The target is a DOMON-like domain-containing protein. The site is a surface of beta strands and neighbouring loops, against which a 78-residue minibinder lays its third and fourth helices and the loop between them.

Target sequence: MASYELSAFDRFHAVSVVGAIEQQAPHTLNVGFWIRDPNQLIVWPQEVAAHPRQDFLWEETCFEIFVGVHDEDYYREINLSPSQAWQSYQFEEYRYPESMPPLAAYDIELNHLKRTHYGLNVSLDLGQFMQQHRLKWANLYLGLTAVLKTKEGMQYYAMQHSGKSADFHNKRDWLHQF

Starting binder sequence: MSEKEELLAVLLVKIVSNPKEKIDMVEKAIKFIEQHPKANTIEAADKILDSLYEDGDDEFDEEILEFMLRVIENYKKK

The predicted pose of the binder on its target:
Amino acid sequence: MASYELSAFDRFHAVSVVGAIEQQAPHTLNVGFWIRDPNQLIVWPQEVAAHPRQDFLWEETCFEIFVGVHDEDYYREINLSPSQAWQSYQFEEYRYPESMPPLAAYDIELNHLKRTHYGLNVSLDLGQFMQQHRLKWANLYLGLTAVLKTKEGMQYYAMQHSGKSADFHNKRDWLHQF
Amino acid sequence: MSEKEELLAVLLVKIVSNPKEKIDMVEKAIKFIEQHPKANTIEAADKILDSLYEDGDDEFDEEILEFMLRVIENYKKK
């Protein structure tokens, strides 16, 4: 298990975000996001009754997980809403295919998505994805990001921002190794 | 050095920084871990946070959270 302080691209410091990653045998990925927002700047989306798949979750406050594969170009993006909606997308390489919304992935399953007092906890089953591609944990690396809709505008949080613009798909910024 | 000694060393460093709050935090973390040995680290940290910051306190210290995650992880490697 490891934890990461996420930082805003624009050097916005009014909100603190910590992400934590835990692998659980054989193919379960547990992730927690905790937010400190003392001035109540975040706009939270309305909760829904179930965990529907929904596109365009990044237009509101949204937490994201990127699952990269060492020495390969393909990856998965998982979007997690405090509303309890979620989506998984598949890419063959950097932002490709360019369809909008991106192509949905069905080889990652949601075990749990729980809105907590300080944030969001998720448990994902990566089994189908890992088995179909003959992957072990050591083949994977992970990025954590968040889109925070604030009263002062949108803020883009990541483990690292190595580019000249906020770009969550920059694999150099997916720092977690298994 | 035993796993408990390593845990105590990490806890002592954090206690020196903010001793009163961190003593209470350590006691609650150890008690929770002993009562729920199979809880995943994230669930454990979340529950301990709720206990430390009393029913809906919107503020917490990120360093304390990261410390709690580290304590729980090290205890579970036992």
């Amino acid at each position: 298990m490891a934890s990461y302080e996420l930082s805003a691209f624009d050097r916005f410091h009014a909100v603190s975000v910590v992400g934590a990653i835990e692998q659980q045998a054989p193919h379960t990925l547990n992730v927690g996001f905790w937010i400190r927002d003392p001035n109540q700047l975040i706009v939270w989306p309305q909760e829904v009754a179930a965990h529907p798949r929904q596109d365009f979750l990044w237009e509101e406050t949204c937490f994201e997980i990127f699952v990269g594969v060492h020495d390969e170009d393909y990856y998965r993006e998982i979007n997690l809403s405090p509303s309890q909606a979620w989506q998984s997308y598949q890419f063959e390489e950097y932002r490709y295919p360019e369809s909008m919304p991106p192509l949905a992935a069905y080889d990652i399953e949601l075990n749990h998505l729980k809105r907590t007092h300080y944030g969001l906890n998720v448990s994902l089953d990566l089994g189908q994805f890992m088995q179909q591609h003959r992957l072990k944990w050591a083949n994977l690396y992970l990025g954590l990001t968040a889109v925070l809709k604030t009263k002062e505008g949108m803020q883009y949080y990541a483990m690292q921002h190595s580019g000249k613009s906020a770009d969550f798909h920059n694999k150099r910024d997916w720092l977690h190794q298994f | 050095m035993s796993e408990k000694e390593e845990l105590l060393a990490v806890l002592l460093v954090k206690i020196v920084s903010n001793p009163k709050e961190k003593i209470d935090m350590v006691e609650k973390a150890i008690k929770f871990i002993e009562q729920h040995p199979k809880a995943n680290t994230i669930e454990a940290a979340d529950k301990i946070l709720d206990s430390l910051y009393e029913d809906g306190d919107d503020e917490f210290d990120e360093e304390i959270l990261e410390f709690m995650l580290r304590v729980i992880e090290n205890y579970k490697k036992k």

All structures and outcomes here come from computation, and none has been measured by experiment.

The target's strands present the hydrophobic Val18, Ala20 and Trp34, along with the charged Glu5, Glu22 and Arg36. Its loops supply Met1 and the run of Thr116, His117 and Tyr118. Substitutions are always in the binder, and each trial is compared with the working design, meaning the best one so far.

The first trial puts glutamate in place of Ile23, a residue of helix 2 that has no lasting contact with the target. Under this substitution, interaction with the target is predicted to be strongly disfavoured. The variant cannot be placed reliably on the target, and interface contacts do not explain why. Ile23 may help hold the binder's helices together, a job for which a charged side chain is poorly suited.

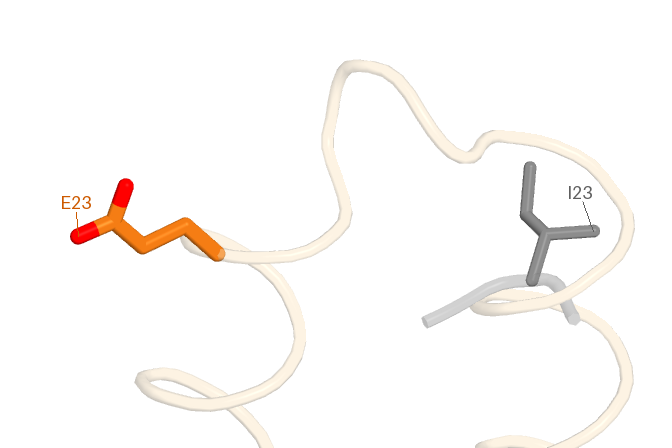
Glutamate (orange) in place of Ile23 (gray), overlaid on the earlier design's pose, with no target residue (blue in these close-ups) near enough to be drawn. These views use one predicted model apiece and draw its polar contacts as dashes; the text counts only contacts that most of the models share.

Next comes valine in place of Ile42, in helix 3. The isoleucine nestles among the target's Ala20, Asn30, Val31, Gly32, Trp34 and Asn121. Set against the working design, the variant's predicted binding is far inferior, and no dependable complex emerges. Valine is only one carbon smaller, but the target's Gly32 has no side chain and probably leaves a hollow that takes the full length of isoleucine to fill.

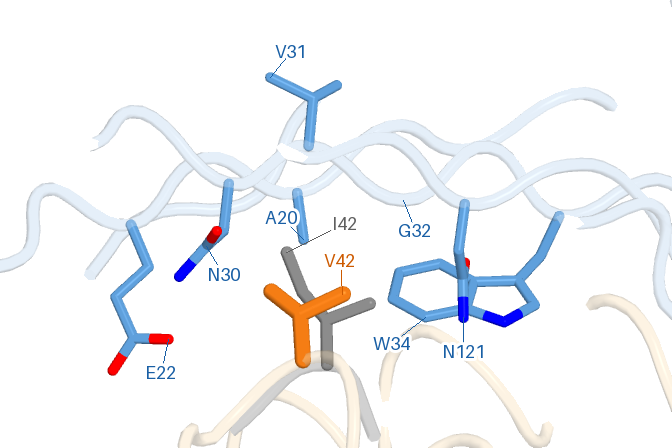
Valine in place of Ile42, with target residues including Ala20, Asn30, Gly32 and Trp34.

A turn along the same helix, methionine goes in place of Asp46, which hydrogen-bonds to the target's Trp34 and rests against its Thr116. This variant is expected to bind less tightly than the working design. Methionine spreads over the target's Gly32, Trp34, Thr116, Leu120 and Asn121, but the hydrogen bond is gone. The binder's Ile42 also loses touch with the target's Asn121, and the binder's Asp58 with His117, although its Asp50 and Tyr53 gain contacts. The long side chain probably crowds its neighbours, so touching more of the target need not mean fitting it better.

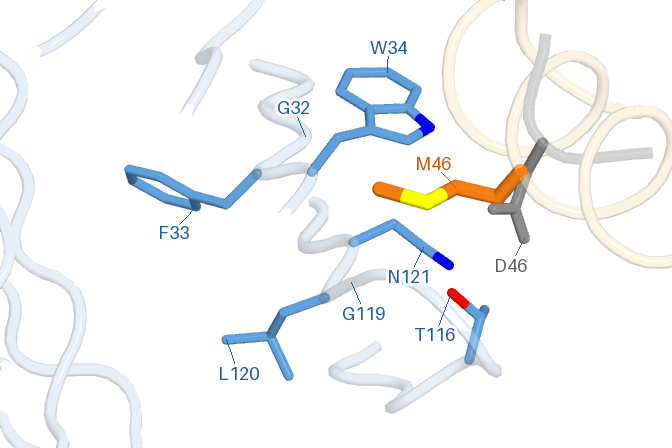
Methionine in place of Asp46, with target residues including Gly32, Trp34, Thr116 and Asn121.

The fourth trial combines valine in place of Thr41, glutamate in place of Asp57 and methionine in place of Leu65. Thr41, in helix 3, touches the target's Met1 and hydrogen-bonds to its Glu22 through both backbone and side chain. The backbone of loop residue Asp57 bonds to the target's His117, while Leu65, in helix 4, covers the target's Val18 and Trp34. With these substitutions, the modelled interaction is heavily disfavoured. No trustworthy arrangement of the chains is found, and this trial cannot assign the loss to any one change.

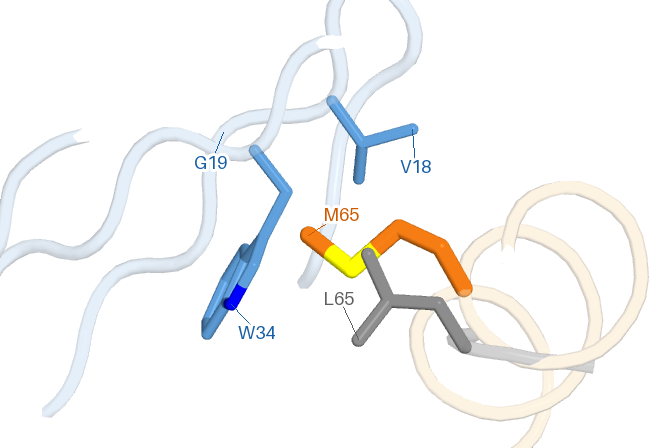
Methionine in place of Leu65, overlaid on the earlier design's pose, with the target's Val18, Gly19 and Trp34.

Glutamine is then tried in place of Glu66, a helix 4 residue whose negative charge lies near that of the target's Glu5. Compared with the working design, its computed binding is about the same. Glutamine removes the like-charge pairing and hydrogen-bonds to the target's Ser3, but water may already soften the repulsion enough that little is gained. The starting sequence remains the working design.

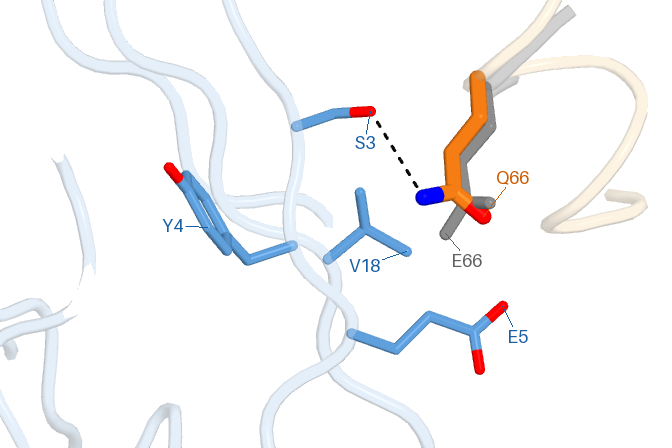
Glutamine in place of Glu66, with the target's Ser3, Tyr4, Glu5 and Val18.

The sixth trial puts proline in place of Glu62, near the start of helix 4. This glutamate also lies close to the target's Glu5, while forming a salt bridge with its Arg36, hydrogen-bonding to its Ser16 and touching its Val18. The variant is predicted to bind more tightly than the working design, and proline is carried forward. It gives up the polar contacts and simply leans on Arg36. The binder's Glu66 gains a hydrogen bond to the target's Ser3, and the binder's Asp58 loses its bond to His117. Proline restricts the backbone and is often comfortable in a helix's first turn, so it may steady this segment as well as removing a charge near Glu5.

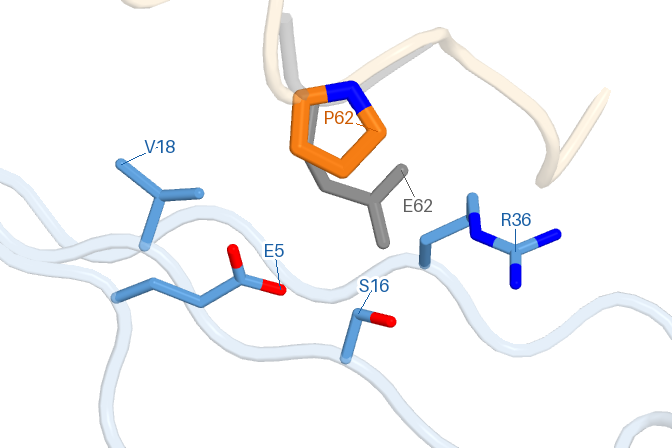
Proline in place of Glu62, with the target's Glu5, Ser16, Val18 and Arg36.

In the binder's adjoining loop, valine goes in place of Glu59, which forms a salt bridge with the target's Arg36 and touches its Pro38. The predicted interaction is essentially unaffected, so glutamate stays. Valine lies against both target residues, and the binder's Asp57 and Asp58 pick up hydrogen bonds to the target's Tyr118 and His117, respectively. These gains may roughly repay the lost salt bridge.

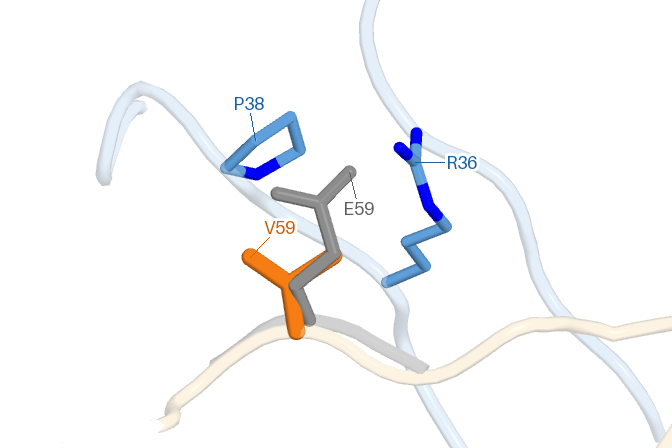
Valine in place of Glu59, with the target's Arg36 and Pro38.

The eighth trial brings leucine in place of Asn40, valine in place of Tyr53 and tryptophan in place of Phe60. Asn40, just before helix 3, grazes the target's Glu22, Gln24, Asn30 and His112, and Tyr53, within that helix, brushes the target's Tyr118. Loop residue Phe60 sits firmly against the target's Trp34, Ile35, Arg36 and Tyr118. Beside the working design, the variant's modelled binding is far weaker, with no credible bound position. Tryptophan may be too large for the space phenylalanine occupies, but the other substitutions could also be responsible.

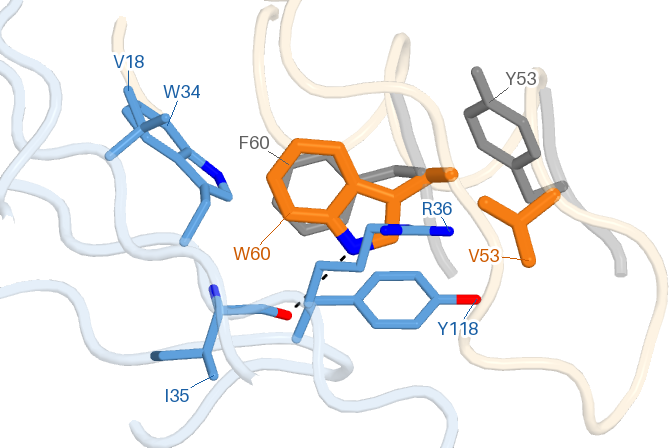
Tryptophan in place of Phe60 and valine in place of Tyr53, with the target's Val18, Trp34, Ile35, Arg36 and Tyr118.

Serine is next tried in place of Asp46, which in the current working design only rests against the target's Thr116. This variant is expected to hold the target more tightly, and it becomes the working design. Serine keeps that contact and hydrogen-bonds to the target's Trp34 and Asn121. Further along, the binder's Asp50 and Tyr53 engage the target's His117, while the binder's Asp57 lets go of it. Read together with the methionine result, this suggests that position 46 suits a small polar side chain that lets helix 3 settle close to the strands.

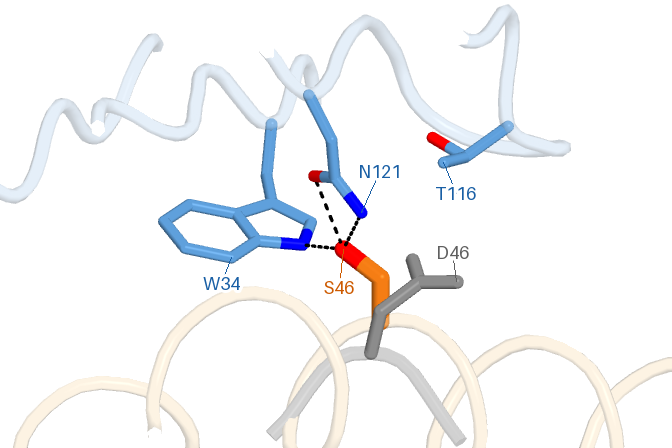
Serine in place of Asp46, with the target's Trp34, Thr116 and Asn121.

The tenth trial joins alanine in place of Val10, valine in place of Thr41 and aspartate in place of Glu73. Val10, in helix 1, makes no consistent target contact. Thr41 touches the target's Met1 and bonds to its Glu22, and Glu73, in helix 4, lies against Met1 and bonds to its backbone. Under these substitutions, interaction is predicted to be favoured, and all three are kept. Ala10 still has no regular partner on the target. Val41 lies against Met1 and Glu22, retaining only the backbone hydrogen bond, and Asp73 touches Met1 without bonding to it. Valine is shaped much like threonine and may be a better nonpolar neighbour for Met1, but no single substitution can be given the credit.

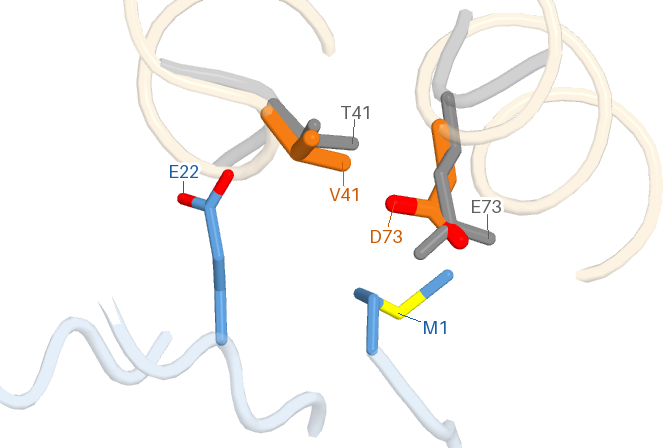
Valine in place of Thr41 and aspartate in place of Glu73, with the target's Met1 and Glu22.

Phenylalanine then goes in place of Leu49, which reaches from helix 3 to the target's Trp34 and Tyr118. Set against the working design, its computed binding is inferior. The ring keeps Tyr118 but loses Trp34, and the binder's Ser46 loses its hold on the target's Trp34 and Thr116. New contacts from the binder's Ala45 and Tyr53 do not make up for this. The larger, stiffer side chain probably shifts how the helix sits.

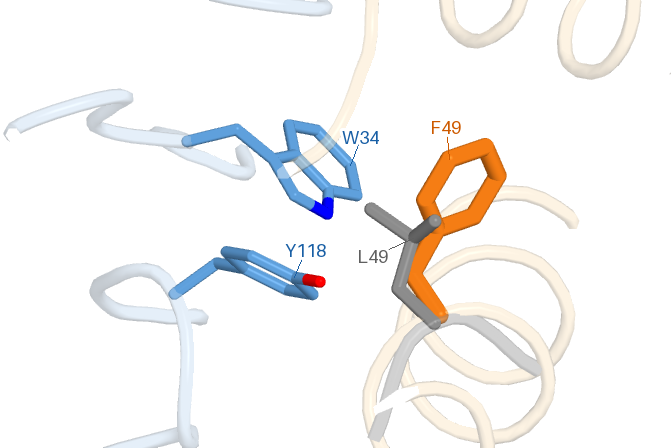
Phenylalanine in place of Leu49, with the target's Trp34 and Tyr118.

The twelfth trial puts phenylalanine in place of Val41, lysine in place of Leu69 and phenylalanine in place of Lys77. Val41 meets the target's Met1 and Glu22, and Leu69, in helix 4, covers the target's Met1, Ala20 and Trp34. Lys77, in the binder's tail, only skims Met1. This variant is predicted to bind far less tightly, and its position on the target is uncertain. Burying lysine's charge against a hydrophobic patch could be costly, though this trial does not separate the causes.

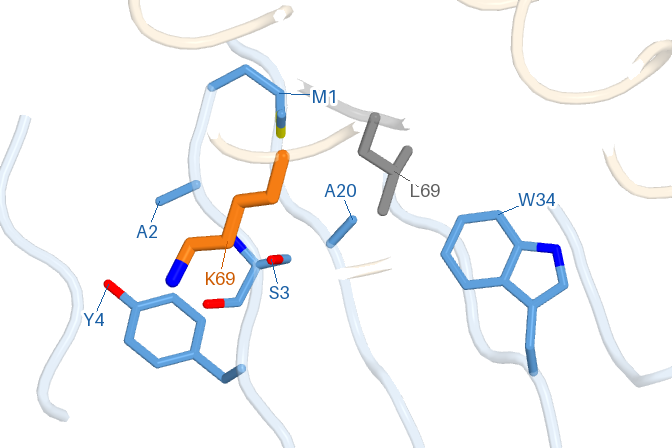
Lysine in place of Leu69, overlaid on the earlier design's pose, with target residues including Met1, Ala20 and Trp34.

Phenylalanine in place of Val41 is now tried alone, changing just that contact with the target's Met1 and Glu22. The modelled interaction is strongly disfavoured, so this substitution is enough for a large loss. Phenylalanine keeps valine's contacts, but the binder's Ser46 parts from the target's Thr116 and the binder's Asp50 from His117, despite gains at its Ala45 and Asp57. Bulk at the start of helix 3 may tilt it and loosen contacts several turns away.

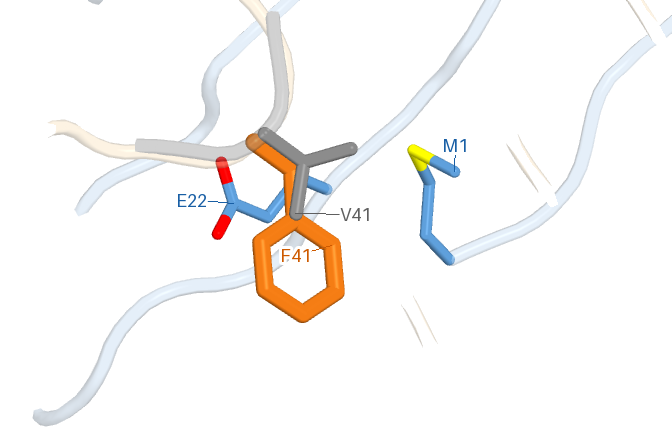
Phenylalanine in place of Val41, with the target's Met1 and Glu22.

The fourteenth trial puts asparagine in place of Asp50, the helix 3 residue that lies against the target's His117 and hydrogen-bonds to its backbone. Compared with the working design, its predicted binding is weaker. Asparagine makes only glancing contact with the target's His117 and Tyr118, and the binder's Ser46 and Tyr53 lose contact with that target loop. The side chains are nearly the same size, so the likely difference is that a charged carboxylate accepts the backbone hydrogen bond better than an amide does.

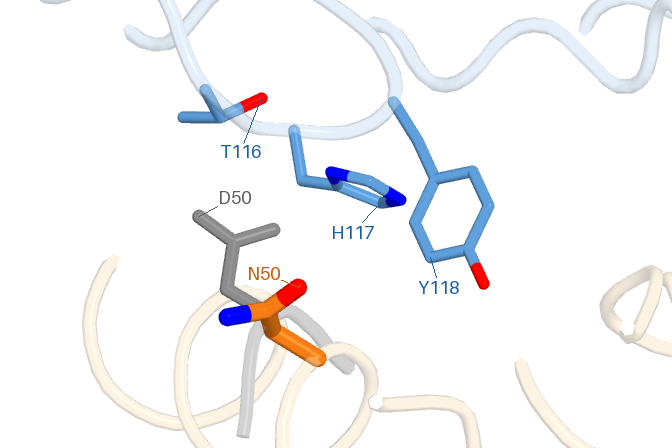
Asparagine in place of Asp50, with the target's Thr116, His117 and Tyr118.

Threonine is also tried in place of Asp50, again changing the partner of the target's His117. The variant is expected to bind much less tightly than the working design, and no reliable complex is available to inspect. Threonine lacks the carboxylate too, and its shorter reach and branching next to the helix backbone may add to the cost.

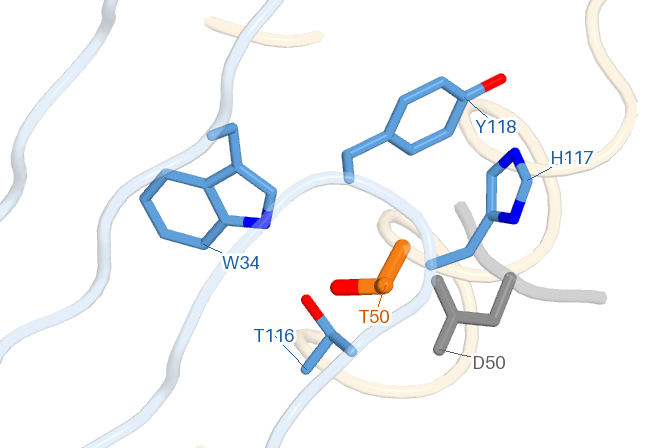
Threonine in place of Asp50, overlaid on the earlier design's pose, with the target's Trp34, Thr116, His117 and Tyr118.

The sixteenth trial isolates methionine in place of Leu65, which spans the target's Val18 and Trp34. Under this substitution, interaction is predicted to be disfavoured. Methionine keeps Trp34 but loses Val18, and the backbone of the binder's Glu59 loses a hydrogen bond to the target's Tyr118. Leucine's forked end probably covers this patch better than an unbranched chain.

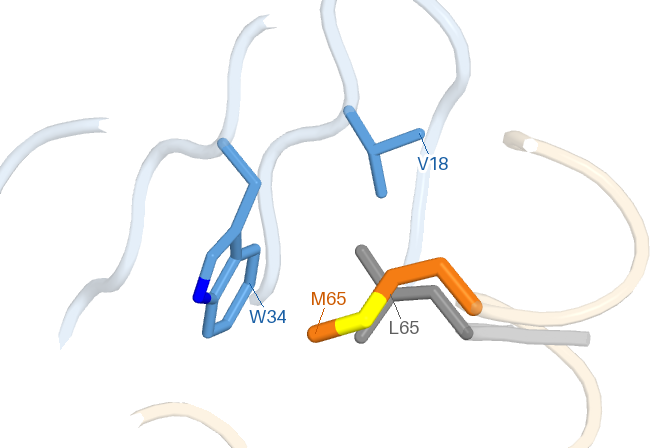
Methionine in place of Leu65, with the target's Val18 and Trp34.

The best design overall is the one from the tenth trial. It carries alanine in place of Val10, valine in place of Thr41, serine in place of Asp46, proline in place of Glu62 and aspartate in place of Glu73. Its interface is modelled with confidence, and its predicted binding is far better than that of the starting design.

Final binder sequence: MSEKEELLAALLVKIVSNPKEKIDMVEKAIKFIEQHPKANVIEAASKILDSLYEDGDDEFDPEILEFMLRVIDNYKKK

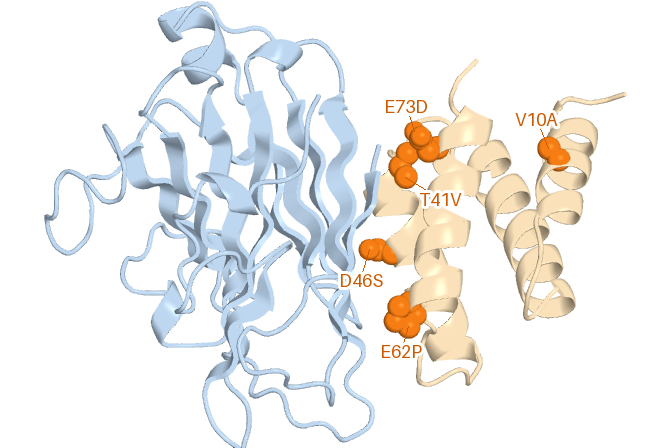
The whole final complex, with the target in pale blue, the binder in pale orange and the side chains that differ from the start as orange spheres.

For this target, the predictions favour a closely fitted hydrophobic surface around its Trp34, supplied by the binder's Ile42, Leu49, Phe60, Leu65 and Leu69. Single substitutions support isoleucine at 42 and leucine at 49 and 65, whereas Phe60 and Leu69 are changed only in combinations. Beside this surface, they favour a small hydrogen-bonding serine at binder position 46, aspartate at 50 to meet the backbone of the target's His117, a compact residue at 41 and proline at 62. Binder positions 59 and 66 each tolerate the neutral replacement tried. The predictions argue against adding bulk at 41, 46 or 49, shortening Ile42, giving up the carboxylate at 50 or the branching at 65, and putting a negative charge at 23, even though that position lies outside the interface.